The target is a GCN5-related N-acetyltransferase from Cyanophyceae.

Target sequence: MMNVRCATVDDVSLILSFIQKKSEFDRNIGAFLGVLRVSEDKIRQTLFGKIPFAYVIFVENSECEIGFALYGFRYSSFVGQPSIWLDDLYVDQDSRSQGAGLILMNCLAEIAVEYDCTHLAWTNGFHSLKSDNLMLC

Starting minibinder: MKIYVYDDDDDDDKELEPLELSDFFKMAMEYEKKYGEAVVAFYFIDNRAYIKLSNGTLLSLKQLKKKLQ

Predicted complex (target, then binder):
Amino acid sequence: MMNVRCATVDDVSLILSFIQKKSEFDRNIGAFLGVLRVSEDKIRQTLFGKIPFAYVIFVENSECEIGFALYGFRYSSFVGQPSIWLDDLYVDQDSRSQGAGLILMNCLAEIAVEYDCTHLAWTNGFHSLKSDNLMLC
Amino acid sequence: MKIYVYDDDDDDDKELEPLELSDFFKMAMEYEKKYGEAVVAFYFIDNRAYIKLSNGTLLSLKQLKKKLQ
């Protein structure tokens, strides 16, 4: 049984761990060539400070968190409605083919509907959907 | 979760139909597999659902279903 939960400030180390795993995955497929500059202090300040600049949800099985999504809101001034930008979607390699990525996407779509967003979008959907979501069924 | 959408591109369509989001996601993934084009967004506008392709094309739910037949 898999469930989704929102991250809290107590999850800063776990968030960093998932970002590190996602960056290594992206590096291995040629999607990331830089140096990872995120830190626990940066995560604490930017996601759990006065103004959260992004949000994190986890998908968990009965034992632990097995994946995450990092997303934020954008605003379209000519429409007067927000949208959701998905920055990262990642599922641990040993836990793929269990539908965890689809569960995360479903939760993001539910959030988008709740806030009357026009759309849910991501940068490299093929990469985001290809690896982490290949085993959605 | 279900959302309620028009299943037709016709502007005079007055009947909303339930759409299970998981089915919509599966259709999007099936499209990527069949045509090799990346889906980069899901749009939910005025009770209509679309996928957006990497080339900027929006496919309506009706168009998506037709492509998958």

All structures and binding effects described here are computed predictions, not laboratory measurements.

Is the p.Phe25Trp + p.Ala38Ile + p.Phe42Ile + p.Ile45Val candidate worse at binding the target than the starting design?

Result: No, it is predicted to be about equivalent. Binder Trp25 reaches target Trp122 and Phe126 and hydrogen-bonds to Asn106, but gives up Leu102 and Ala109. Binder Ile42 loses the old ring's contact with target Met105. Gains and losses may cancel, and the starting design stays.

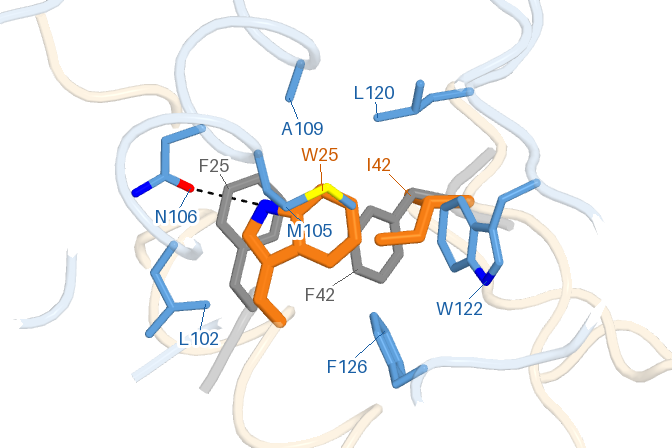
Edits p.Phe25Trp + p.Phe42Ile near target Met105 and Trp122, with old side chains gray, new ones orange and target residues blue. Only one of the repeated predictions is pictured each time, with dashes for its possible hydrogen bonds; the discussion ignores those that don't recur across predictions.

What's the verdict on p.Met1Ser + p.Met29Val + p.Val39Asp + p.Ala41Ile?

Result: Unfavourable, with far weaker predicted binding. Before the edits, binder Met1 rests against target Glu110 and Val113, and binder Val39 makes a backbone hydrogen bond to target Trp122. The candidate cannot be placed reliably, so the cause is unclear.

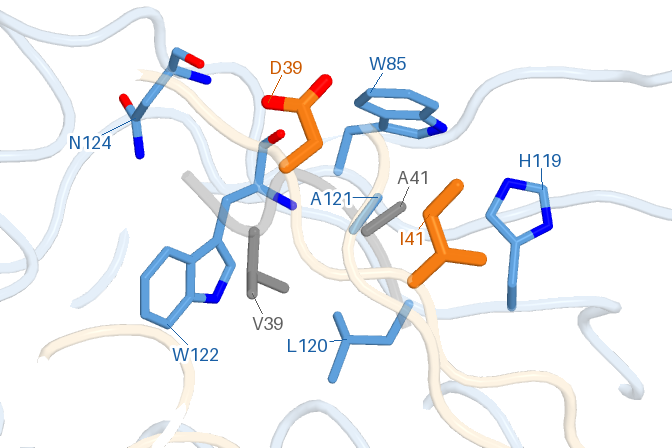
Edits p.Val39Asp + p.Ala41Ile near target Ala121 and Trp122.

True or false: compared with the best design so far, p.Met29Leu + p.Glu32Ile + p.Phe44Asp + p.Ile45Leu changes binding very little.

Result: False; predicted binding deteriorates sharply, and no dependable complex emerges. Binder Phe44 originally pairs its backbone with target Thr118. Aspartate may be costly to shield from water there, but no edit is isolated.

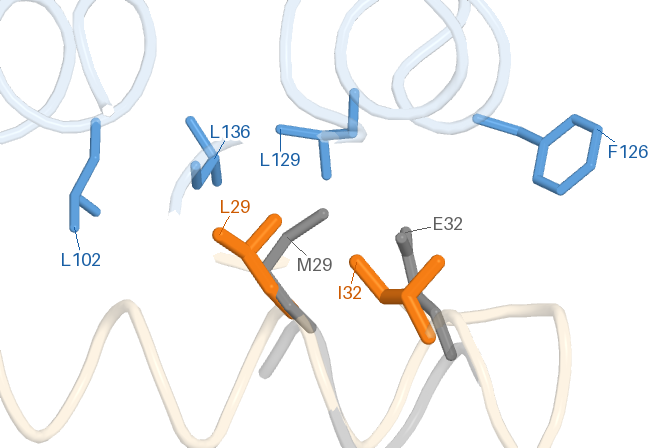
Edits p.Met29Leu + p.Glu32Ile, laid onto the earlier pose, near target Leu102 and Phe126.

Does p.Leu21Lys + p.Lys26Leu + p.Val39Trp + p.Tyr43Leu improve, impair or maintain binding?

Result: It is predicted to impair it severely. Removing the binder's Tyr43 ring from target His119, or crowding target Trp122 with another tryptophan, might contribute. The modelled arrangement is too uncertain to tell.

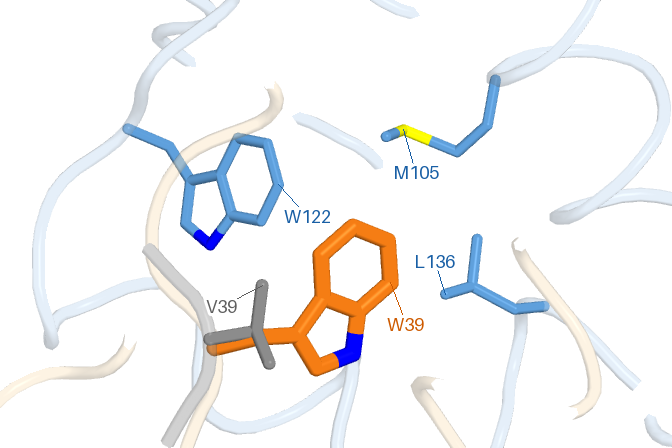
Edit p.Val39Trp near target Met105, Trp122 and Leu136.

Does p.Ala38Gly + p.Phe42Leu + p.Ile45Glu bind worse than the best design so far?

Result: No, it is predicted to bind far better, and these edits carry forward. Binder Glu45 settles against target Thr118, a polar neighbour that isoleucine only grazed. Binder Leu42 keeps the backbone bond to target Leu120 but sheds contacts with Met105 and Trp122. Binder Leu21 now engages target Ala109 and Glu110, and binder Ser22 bonds to target Asn106, suggesting a better-seated binder helix.

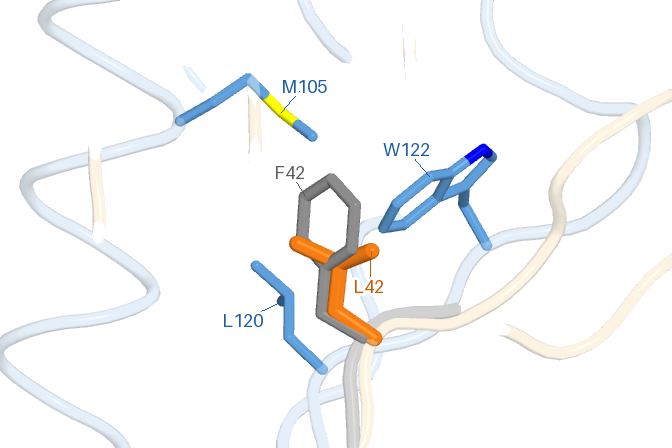
Edit p.Phe42Leu near target Met105, Leu120 and Trp122.

What's the verdict on p.Phe25Ile + p.Lys33Glu + p.Tyr43Trp?

Result: Favourable: predicted binding improves, and all three edits are kept. Binder Ile25 touches less than phenylalanine but retains target Leu102, Met105 and Asn106. The binder's broader Trp43 spans target Thr118 and His119, while its Glu33 reaches target Met135. A compact residue 25 may let its neighbours settle, since binder Met29 now meets target Leu102 and binder Leu42 meets target Trp122.

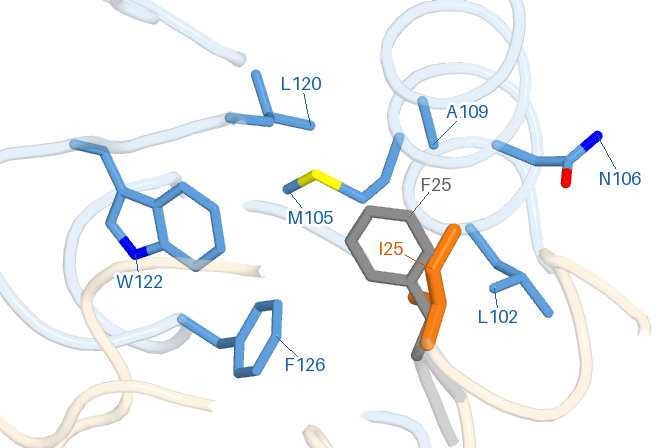
Edit p.Phe25Ile near target Leu102, Met105 and Asn106.

True or false: p.Leu16Pro + p.Asn47Lys + p.Lys62Arg changes binding very little.

Result: True, as modelled. These positions have no lasting contact with the target before or after, which probably explains it. The edits are not kept.

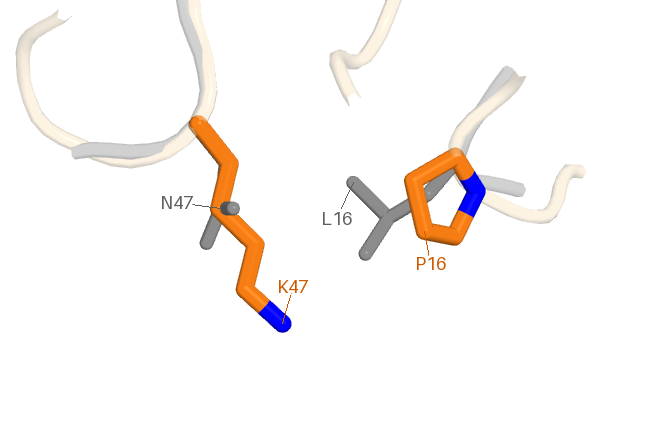
Edits p.Leu16Pro + p.Asn47Lys, with no target residue close enough to draw.

Does p.Ser22Asn + p.Glu32Met + p.Phe44Leu + p.Glu45Thr improve, impair or maintain binding?

Result: It is expected to impair it. Binder Glu32 hydrogen-bonds to the backbone of target Phe126 and His127 and to the histidine's side chain; methionine, lacking a carboxylate, loses these bonds. Binder Leu44 keeps its backbone pairing but loses the ring's fit against target Ala112, Val113, Thr118 and His119. Either loss could matter.

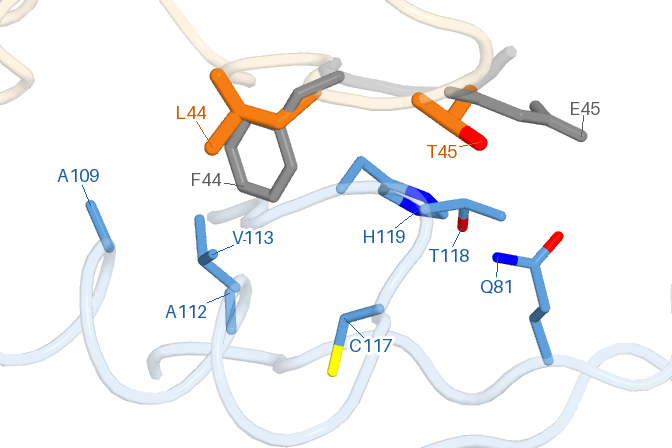
Edits p.Phe44Leu + p.Glu45Thr near target Ala112, Val113 and Thr118.

Does p.Glu17Gln + p.Gly38Ala + p.Lys52Glu bind worse than the best design so far?

Result: No, predicted binding is about equivalent, and nothing carries forward. Binder positions 17 and 52 lie off the interface, and 38 only brushes target Gly125 either way. This suggests that Gly38 is dispensable.

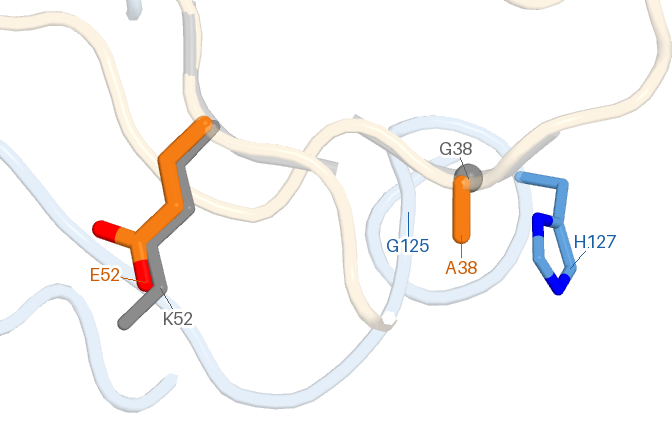
Edits p.Gly38Ala + p.Lys52Glu, shown with target Gly125 and His127.

What's the verdict on p.Ala28Leu + p.Met29Ile + p.Val40Glu?

Result: Unfavourable, with much weaker computed binding. Binder positions 28 and 29 both lose their hold on target Phe126, perhaps because branched replacements fit poorly around its ring. Binder Glu40 preserves the backbone bond to target Trp122 but loses valine's contact with target Asn124.

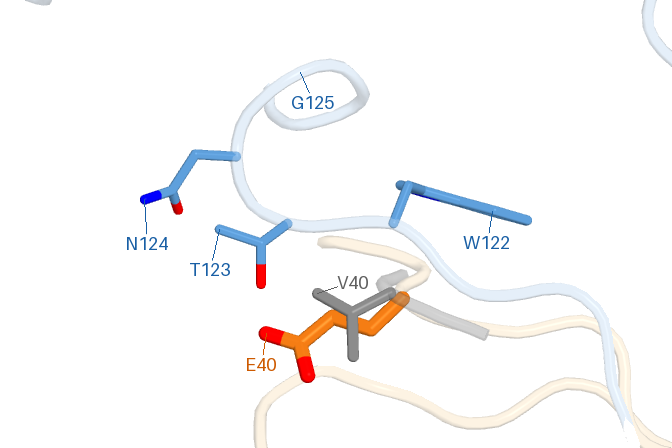
Edit p.Val40Glu near target Trp122 and Asn124.

True or false: p.Lys26Gln + p.Glu30His + p.Leu42Phe changes binding very little.

Result: True, in the prediction. Binder Phe42 adds contacts with target Met105, Leu120 and Phe126, but binder Phe44 no longer nestles against target Ala112, Thr118 and His119. Filling one spot seems to cost another, and the best design so far stays.

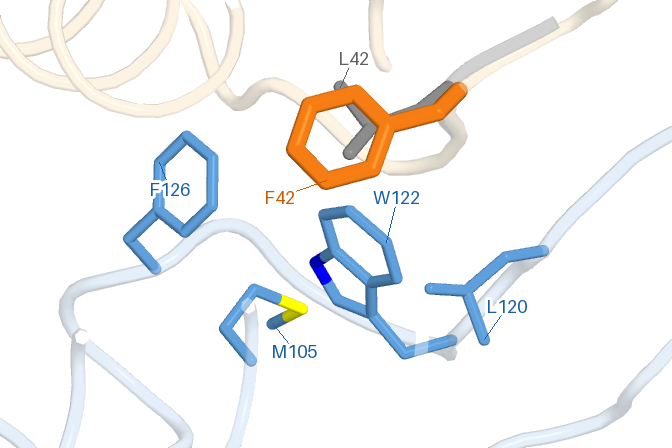
Edit p.Leu42Phe near target Met105, Trp122 and Phe126.

Does p.Glu30Met + p.Ala41Gly + p.Leu42Arg improve, impair or maintain binding?

Result: It is predicted to impair it greatly. Binder Arg42 brings charge to the nonpolar patch around target Trp122, while binder Gly41 lacks the methyl group that met target Ala121. Either could explain why the binder shifts, losing the bond from its Ser22 to target Asn106.

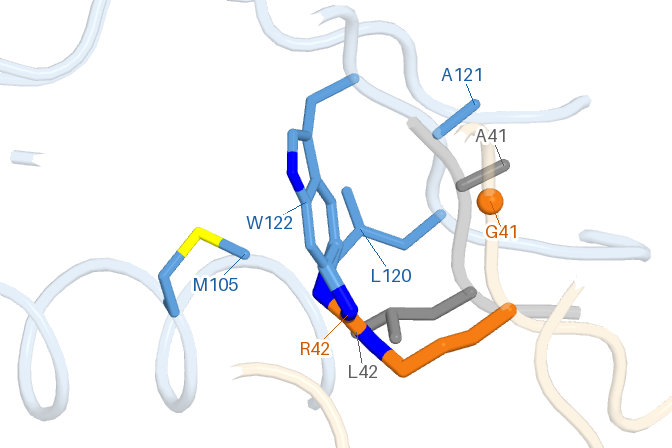
Edits p.Ala41Gly + p.Leu42Arg near target Leu120, Ala121 and Trp122.

Does p.Met29Tyr + p.Val40Tyr + p.Phe44Val bind worse than the best design so far?

Result: Yes, it is predicted to be worse. Binder Tyr40 gains a hydrogen bond to target Asn124, but binder Tyr29 leaves target Leu102 for Leu134 and Met135. Binder Val44, like leucine earlier, keeps only the backbone bond to target Thr118, suggesting that this site prefers the larger ring.

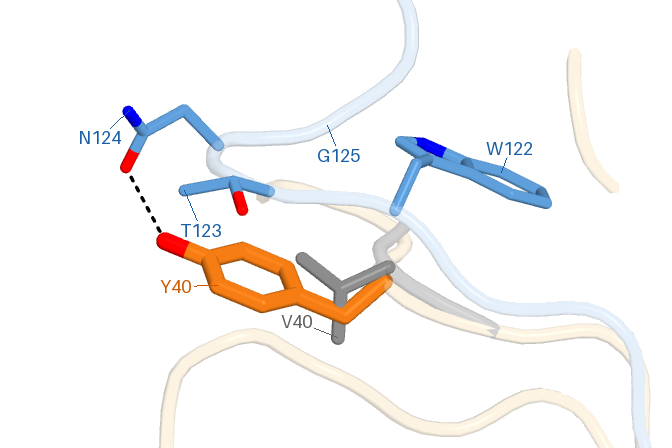
Edit p.Val40Tyr near target Asn124 and Gly125.

What's the verdict on p.Ile25Phe + p.Trp43Tyr + p.Glu45Ile?

Result: Unfavourable, with weaker predicted binding. Restoring these starting residues loosens the hold of binder positions 43 and 45 on target Thr118. Binder Phe25 reaches more of the target, yet binder Leu42 loses target Trp122. More contact at one position need not improve the whole interface.

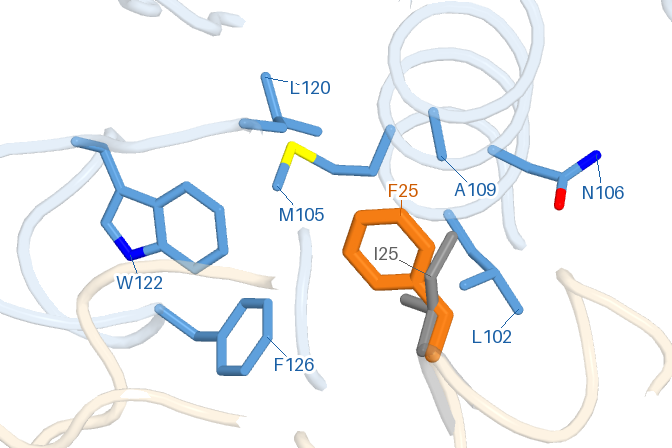
Edit p.Ile25Phe near target Ala109, Leu120 and Phe126.

True or false: p.Ile25Phe + p.Glu32Gln + p.Trp43Phe changes binding very little.

Result: False; modelled binding deteriorates. The binder's neutral Gln32 keeps a bond to the backbone of target Phe126 but loses His127, and its Phe43 no longer reaches target Thr118. Binder Phe25 again accompanies lost contacts nearby, including that of binder Ala28 with target Phe126, which is consistent with crowding.

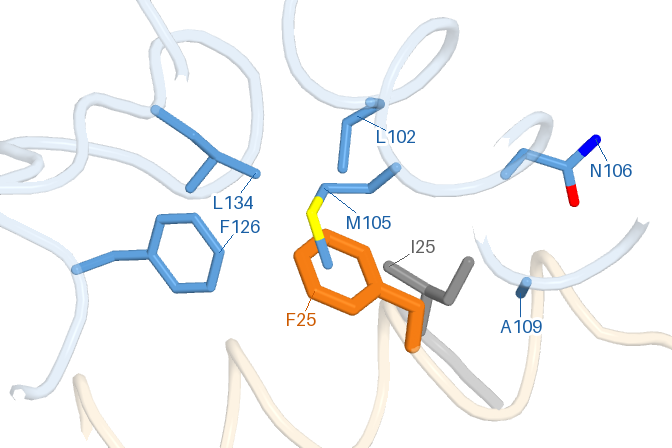
Edit p.Ile25Phe near target Met105, Phe126 and Leu134.

Does p.Lys2Ile + p.Ser22Thr + p.Ala41Leu + p.Tyr50Lys improve, impair or maintain binding?

Result: It is predicted to improve it, and all four edits carry forward. Binder Thr22, with an extra methyl group, meets target Leu102 while hydrogen-bonding to Asn106. The binder's longer Leu41 covers target His119 as well as Ala121, and its Glu45 gains a backbone bond to target Thr118. These gains apparently outweigh binder Trp43 losing its contacts. Positions 2 and 50 remain off the interface.

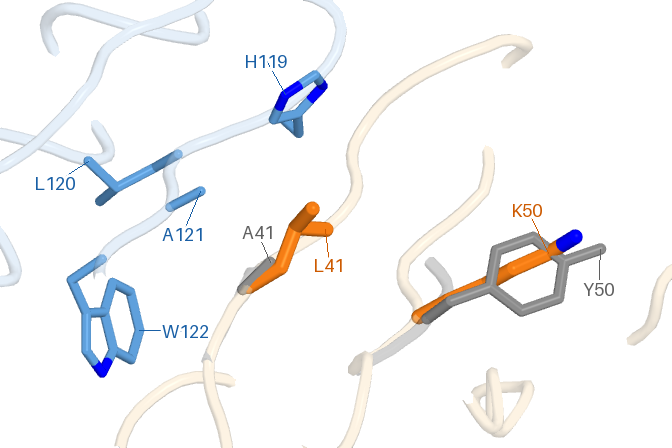
Edits p.Ala41Leu + p.Tyr50Lys, shown with target His119 and Ala121.

Does p.Ile25Val + p.Ala28Phe + p.Leu41Gln bind worse than the best design so far?

Result: Yes, it is predicted to be far worse. Binder Phe28 might collide with target Phe126, where alanine fitted, while Val25 and Gln41 offer less nonpolar surface. Without a trustworthy complex, these remain guesses.

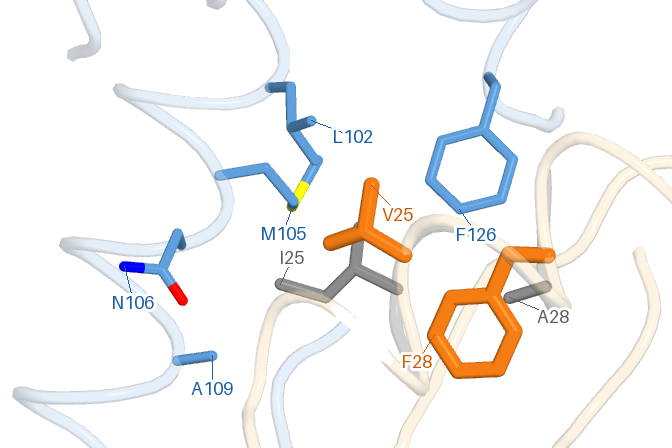
Edits p.Ile25Val + p.Ala28Phe, laid onto the earlier pose, near target Met105 and Phe126.

What's the verdict on p.Ala28Arg + p.Glu32Val + p.Leu41Asp + p.Leu42Ile?

Result: Unfavourable, with far weaker predicted binding. Charges replace nonpolar side chains facing target Phe126 and Ala121, and valine cannot supply the side-chain hydrogen bonds of binder Glu32. These are plausible causes, but the binder's placement is unresolved.

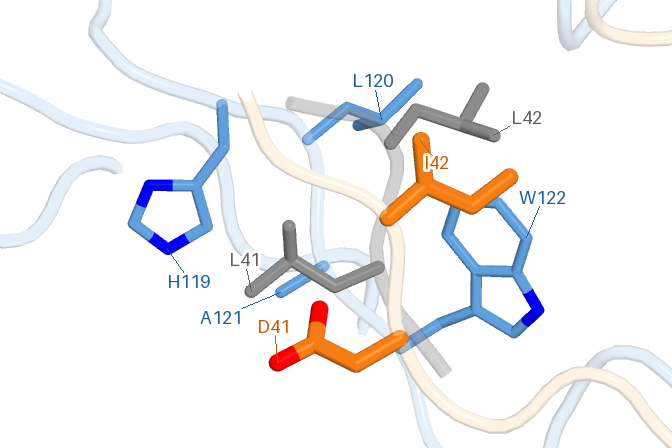
Edits p.Leu41Asp + p.Leu42Ile near target His119, Ala121 and Trp122.

The best design overall combines p.Lys2Ile + p.Ser22Thr + p.Phe25Ile + p.Lys33Glu + p.Ala38Gly + p.Ala41Leu + p.Phe42Leu + p.Tyr43Trp + p.Ile45Glu + p.Tyr50Lys. It is predicted to bind far better than the starting design, with a confidently modelled interface.

Final sequence: MIIYVYDDDDDDDKELEPLELTDFIKMAMEYEEKYGEGVVLLWFEDNRAKIKLSNGTLLSLKQLKKKLQ

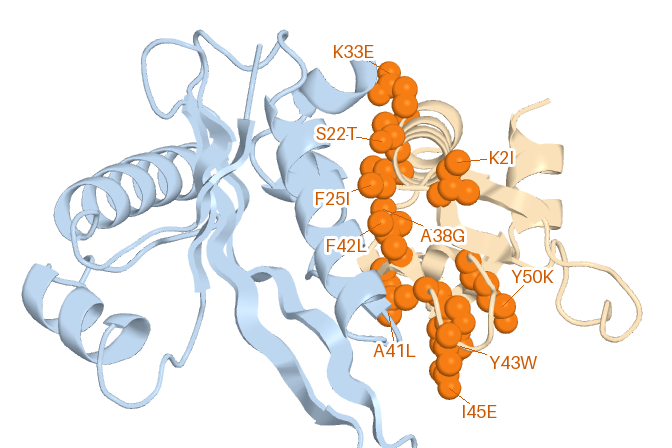
The final complex, with the target pale blue, the binder pale orange and side chains that differ from the start as orange spheres.

The predictions favour a binder whose positions 40, 42, 44 and 45 pair backbone to backbone with target Trp122, Leu120 and Thr118. Along this stretch they favour leucines at 41 and 42, phenylalanine at 44 against target Ala112 and Val113, and glutamate at 45 beside target Thr118.

On the binder's helix, they favour nonpolar Leu21, hydrogen-bonding Thr22 and compact Ile25 against the target surface from Leu102 to Val113. The binder's small Ala28 and flexible Met29 accommodate target Phe126, while its Glu32 bonds to target Phe126 and His127.

Because the edits come in groups, preferences at single positions are inferences. With that caution, the predictions argue against charge at binder positions 39 to 42 and 44, bulk at 28, a smaller side chain at 44, and losing the carboxylate at 32.